Researcher: The binder covers an exposed strand on a bacterial thioesterase, along with neighbouring loops and part of a helix.

The target sequence is: MFTQTMIAGWGDMDFNSHMRNTAYLDKSADSRMLFFAAHGFSAQEFARRRIGPVVRKDEVDYFREVNLLETIEVGLSLAGLSEDGSRFRLCNEFTRADGKPSARVISTGGWLDLAARKLIVPPEALLAAMRLLPRTDDFVALPSSV

The starting minibinder, 75 residues long, is: NDNELAYRVRFEYDYFLEDGGRWIRIEIHVRVFRGGFSFKDSATVRANLTKLFQRQVQDMVFDQRFARIGDLLRQ

How do they meet?

Modeller: Every structure and binding change here is a computational prediction, not an observation. The binder's first strand pairs with the target's, making backbone hydrogen bonds to target Arg56, Asp58, Val60 and Tyr62. Each design makes replacements in the template, meaning the best binder so far.

Researcher: Could you tell me whether V9H with R68E tends to improve or spoil binding?

Modeller: It is predicted to spoil it badly. Binder Val9 pairs with target Val60 and rests against target Tyr62, while binder Arg68 only grazes the target. The new design has no reliable pose, so its contacts are unknown. A bulky, polar histidine may disturb the strand pairing, but neither replacement is isolated. The template stays.

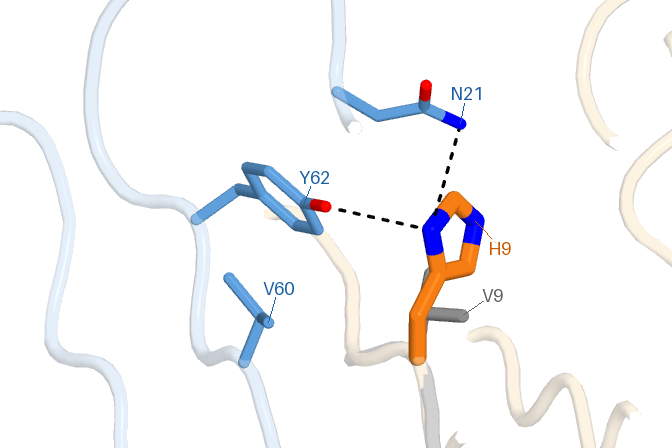
V9H, with the old side chain in gray, the new in orange, and target Asn21, Val60 and Tyr62 in blue. The close-ups each come from a single predicted structure, whose polar contacts are dashed; the description keeps to bonds found in a majority of the models.

Researcher: Does Y7S with R74I weaken or strengthen binding?

Modeller: Neither; predicted binding is steady, and the template stays. Like the tyrosine, binder Ser7 touches target Tyr62 and keeps the backbone hydrogen bond, which needs no ring. Binder position 74 makes no lasting contact either way. The pose shifts, exchanging some contacts elsewhere.

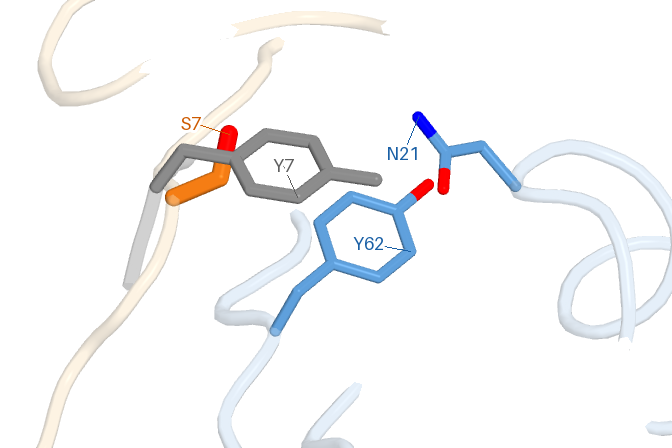
Y7S beside target Asn21 and Tyr62.

Researcher: E4V with F62K: good idea or bad idea for binding?

Modeller: Bad idea; modelled binding drops, so neither is kept. Binder loop position 4 brushes target Phe63 before and after, and binder helix position 62 has no stable contact in either form. The pose moves, separating binder Phe11 from target Thr22 and binder Phe53 from target Leu114. Those losses may outweigh a new salt bridge elsewhere.

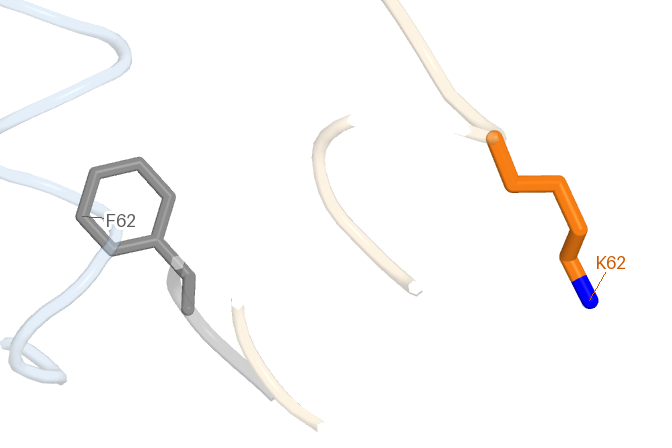
F62K, with the old binder laid onto the new pose and no target residue near enough to draw.

Researcher: Is the F66D design predicted to strengthen or weaken binding?

Modeller: Predicted to strengthen it, and it becomes the template. Phe66, on the binder's helix, has no consistent partner. Asp66 forms a salt bridge with target Arg20, and both touches and hydrogen-bonds to target Thr22. A small acidic side chain seems to suit this basic, polar patch, anchoring the helix. In the adjusted pose, binder Arg65 also meets target Leu25.

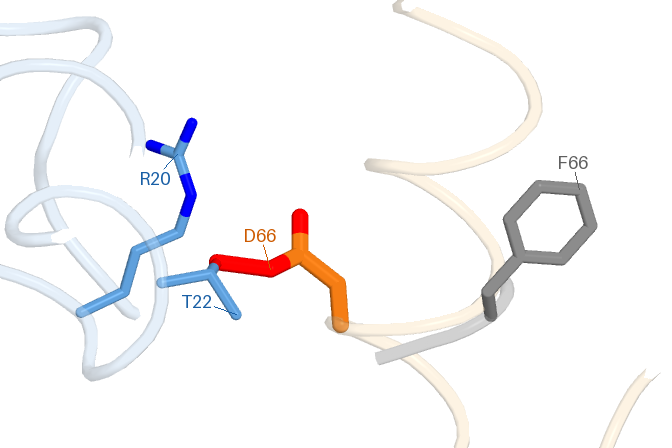
F66D near target Arg20 and Thr22, with the old binder laid onto the new pose.

Researcher: Suppose someone swaps in F11L. Would that be an upgrade?

Modeller: No, a large predicted downgrade, and the template stays. On the binder's strand, Leu11 keeps phenylalanine's contacts with target Leu25 and Asp58, so local contacts don't explain it. However, the pose shifts, breaking the salt bridges from binder Arg65 to target Asp26 and binder Asp66 to target Arg20. The smaller side chain may seat this helix less favorably.

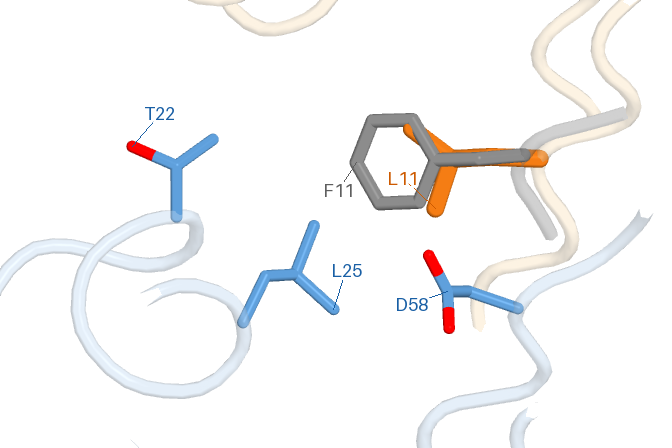
F11L among target Thr22, Leu25 and Asp58.

Researcher: Does L5M tend to improve or spoil binding?

Modeller: It is expected to spoil it severely, so it is dropped. Binder Leu5, in the loop before the strand, lies against target Asp61 and Phe63. Met5 only skims target Tyr62 and Phe63, and the binder moves, losing the same helix salt bridges. A long, flexible side chain may fit here less snugly than a branched one.

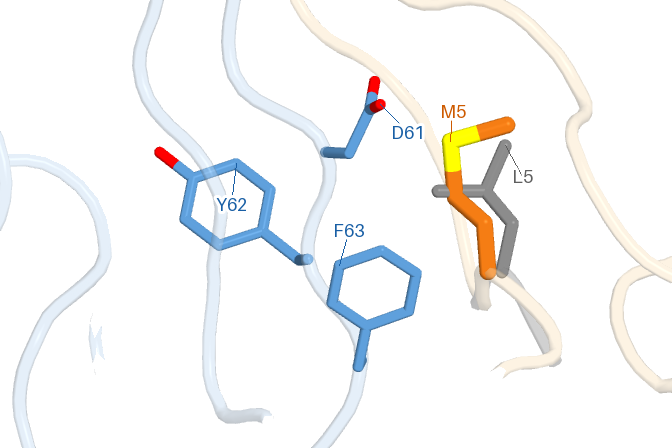
L5M beside target Asp61, Tyr62 and Phe63.

Researcher: Does F53S weaken or strengthen binding?

Modeller: It weakens computed binding and is not kept. Binder Phe53, in a loop, nestles against target Ile51, Gly52, Val54, Leu112 and Leu114. Ser53 holds none of them, probably being too small and polar for that hydrophobic patch.

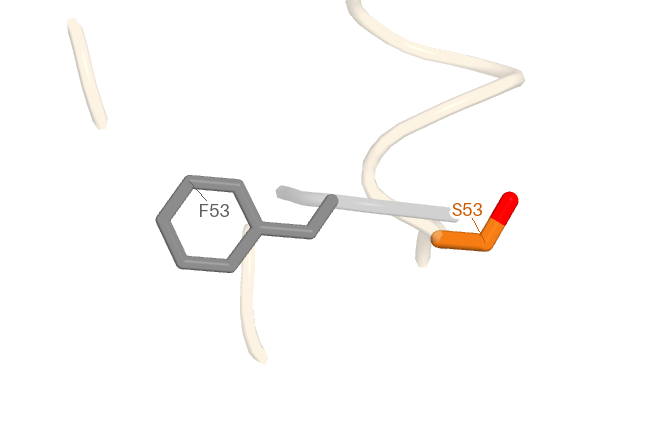
F53S, with the old binder laid onto the new pose and no target residue close enough to show.

Researcher: F11L together with R65I: good idea or bad idea?

Modeller: Good idea; predicted affinity rises, and both join F66D in the template. Binder Leu11 keeps its backbone bond to target Asp58 but lacks phenylalanine's packing. Binder Arg65 touches target Leu25 and forms salt bridges with target Asp26 and Asp58, whereas Ile65 leans on target Asn21. The pose changes, letting binder Gln58 hydrogen-bond to target Asp26 and binder Asp59 pair with target Arg20.

Since F11L alone does much worse on the same template, R65I makes the difference when leucine is present, perhaps by letting the helix settle differently. Its effect without leucine is unknown.

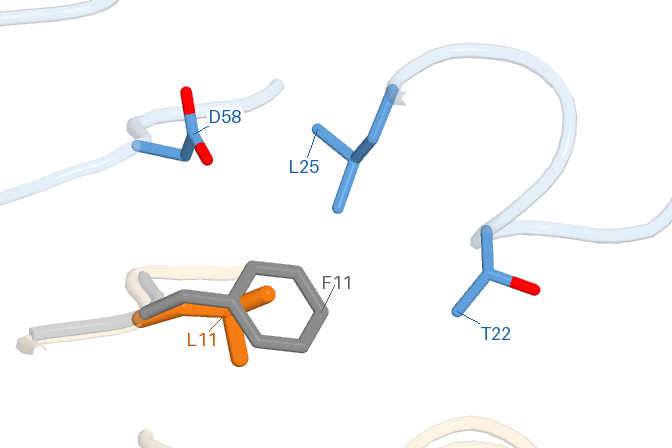
F11L with target Thr22, Leu25 and Asp58.

Researcher: Is Y7F with R10W predicted to strengthen or weaken binding?

Modeller: Predicted to weaken it greatly, so the template stays. Binder Phe7 retains tyrosine's contacts with target Tyr62. Binder Arg10 lies across target Lys57 and Glu59, while Trp10 reaches only the glutamate and cannot complement its charge. The pose shifts, and binder Gln58 and Asp59 lose their polar links. Either replacement could be responsible.

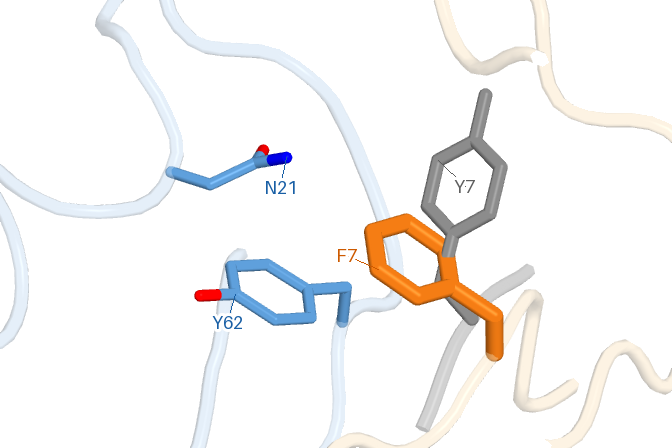
Y7F beside target Asn21 and Tyr62.

Researcher: Suppose L5H and I65S go in. Would that be an upgrade?

Modeller: No, a steep downgrade in the prediction, and neither is kept. Binder His5 gives up leucine's packing against target Asp61 and Phe63, merely grazing target Tyr62. Binder Ser65 loses isoleucine's contact with target Asn21. As the pose moves, binder Ala6 also loses its backbone bond to target Tyr62. Both polar replacements plausibly remove useful packing, though their shares are unclear.

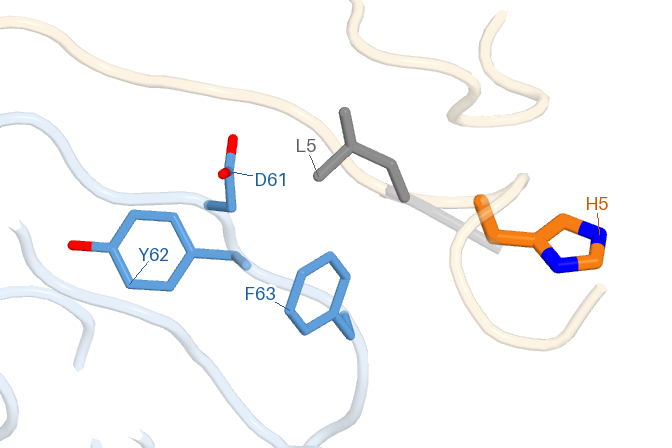
L5H near target Asp61, Tyr62 and Phe63.

Researcher: Could you say whether Y7A with Q58L improves or spoils binding?

Modeller: It tends to spoil modelled binding, leaving the template unchanged. Binder Ala7 still pairs with and touches target Tyr62. On the binder's helix, Leu58 cannot make glutamine's hydrogen bond to target Asp26 and scarcely reaches target Thr22 and Leu25. That bond may matter, but so may the lost tyrosine ring.

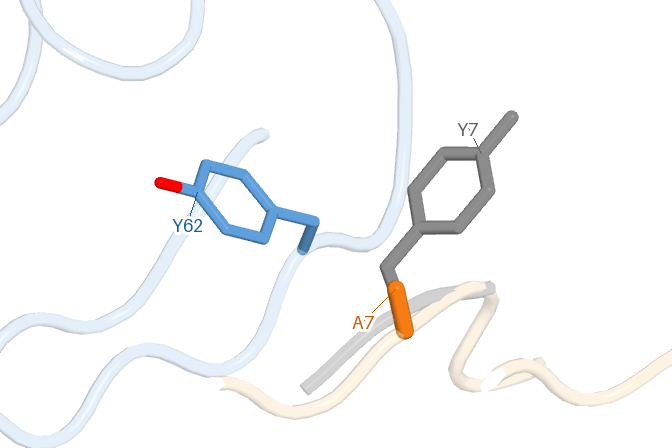
Y7A beside target Tyr62.

Researcher: Does V9M weaken or strengthen binding?

Modeller: It weakens predicted binding, so valine stays. Binder Met9 keeps the backbone bond to target Val60 and the contact with target Tyr62, and adds packing against that same Val60. The contacts don't explain the drop. Compact, beta-branched valine may simply suit this strand position better.

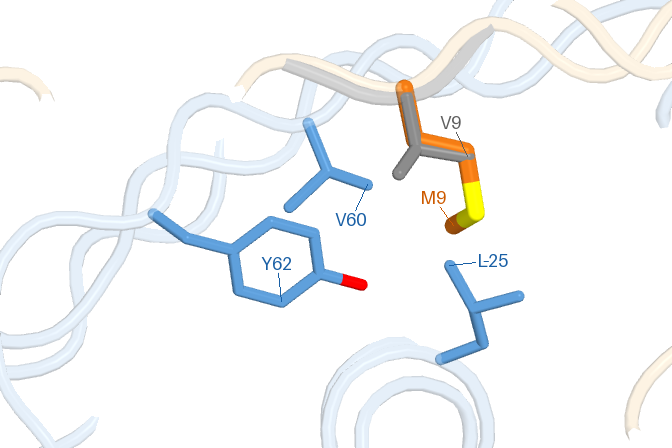
V9M among target Leu25, Val60 and Tyr62.

Researcher: N3R: good idea or bad idea?

Modeller: Neither, really. Computed binding holds steady, as does the template. Binder Asn3, in the opening loop, hydrogen-bonds to target Arg64 and touches target Pro101. Arg3 finds no regular partner, which suggests those contacts contribute little.

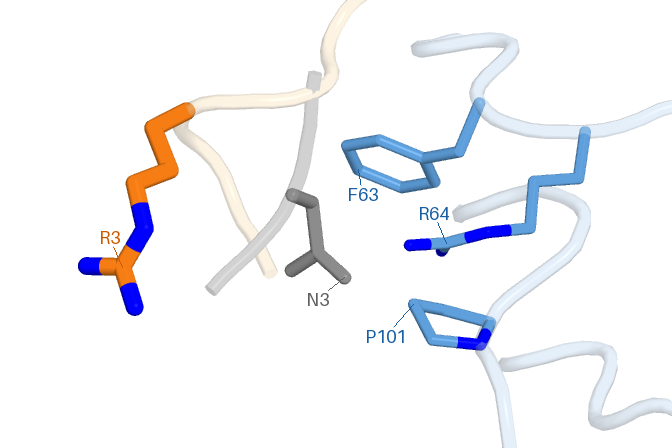
N3R near target Phe63, Arg64 and Pro101.

Researcher: Is L5P predicted to strengthen or weaken binding?

Modeller: Predicted to strengthen it, and it enters the template. Binder Pro5 sits against target Asp61 and Phe63 just as leucine does. Nearby, binder Asp2 gains a salt bridge with target Arg64, although binder Asp59 loses its bridge to target Arg20. Proline restricts the backbone, so it may steady the loop while preserving the packing.

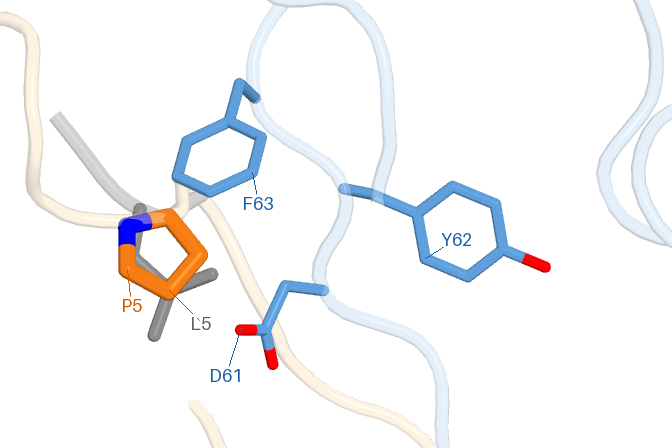
L5P beside target Asp61, Tyr62 and Phe63.

Researcher: Suppose someone swaps in R8L and E12N. Is that an upgrade?

Modeller: No, a predicted downgrade, so neither is kept. Both lie on the binder's strand. Leu8 touches target Asp61 as arginine does, while Asn12 trades glutamate's packing against target Lys57 for a faint touch of target Arg56 and Lys57. Each removes a charge opposite to its target neighbour's, which may cost attraction.

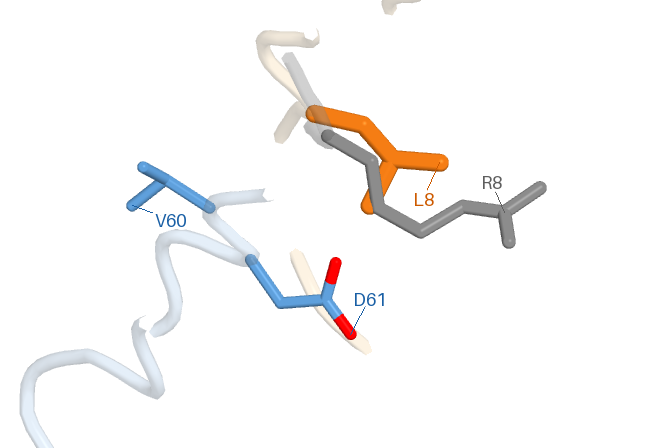
R8L beside target Val60 and Asp61.

Researcher: Would R10K with Y13W tend to improve or spoil binding?

Modeller: It is expected to spoil it, and the template stays. Binder position 10 switches from target Lys57 to target Glu59. Binder Trp13 keeps most of tyrosine's contacts, including the hydrogen bond to target Asp58, but no longer packs against that residue. Binder Asp2 also loses its salt bridge to target Arg64. The larger ring may fit less well, though the replacements cannot be separated.

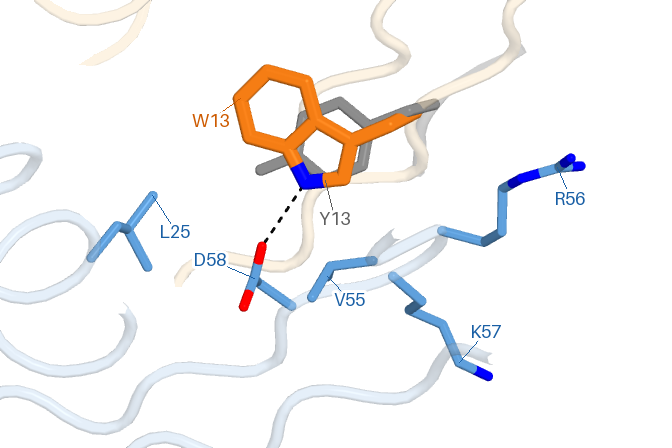
Y13W among target Leu25, Val55, Arg56, Lys57 and Asp58.

Researcher: Which design is best overall?

Modeller: The one carrying L5P, F11L, R65I and F66D. It is predicted to bind far better than the start, with a confidently modelled interface.

Its sequence is: NDNEPAYRVRLEYDYFLEDGGRWIRIEIHVRVFRGGFSFKDSATVRANLTKLFQRQVQDMVFDQIDARIGDLLRQ

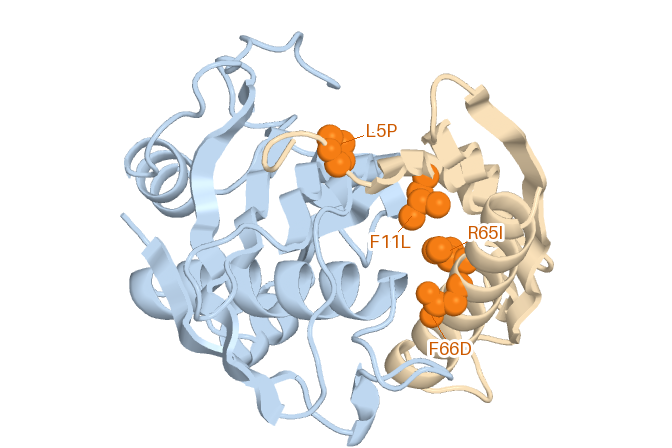
The whole final complex, with the target in pale blue, the binder in pale orange and side chains that differ from the start as orange spheres.

Researcher: What does this target want from a binder?

Modeller: The predictions favor a strand, binder positions 6 to 13, paired with the target's backbone from Arg56 to Tyr62. On the binder, they favor rigid proline at 5, compact valine at 9, and keeping Tyr13 and the charged Arg8, Arg10 and Glu12, though the evidence for those last residues comes from paired replacements.

They also favor a helix seated on the target's Arg20 to Asp26 patch. Binder Asp66 supplies an acid for target Arg20 and Thr22, binder Gln58 offers a hydrogen bond to target Asp26, and nonpolar Ile65 accompanies Leu11 in the binder.

They disfavor methionine at binder positions 5 or 9, serine in place of Phe53, and Leu11 while Arg65 remains. Designs with histidine at 5 or 9 also fare poorly. Because a strand replacement can alter the helix's contacts, the predictions favor choosing the side chains of both together.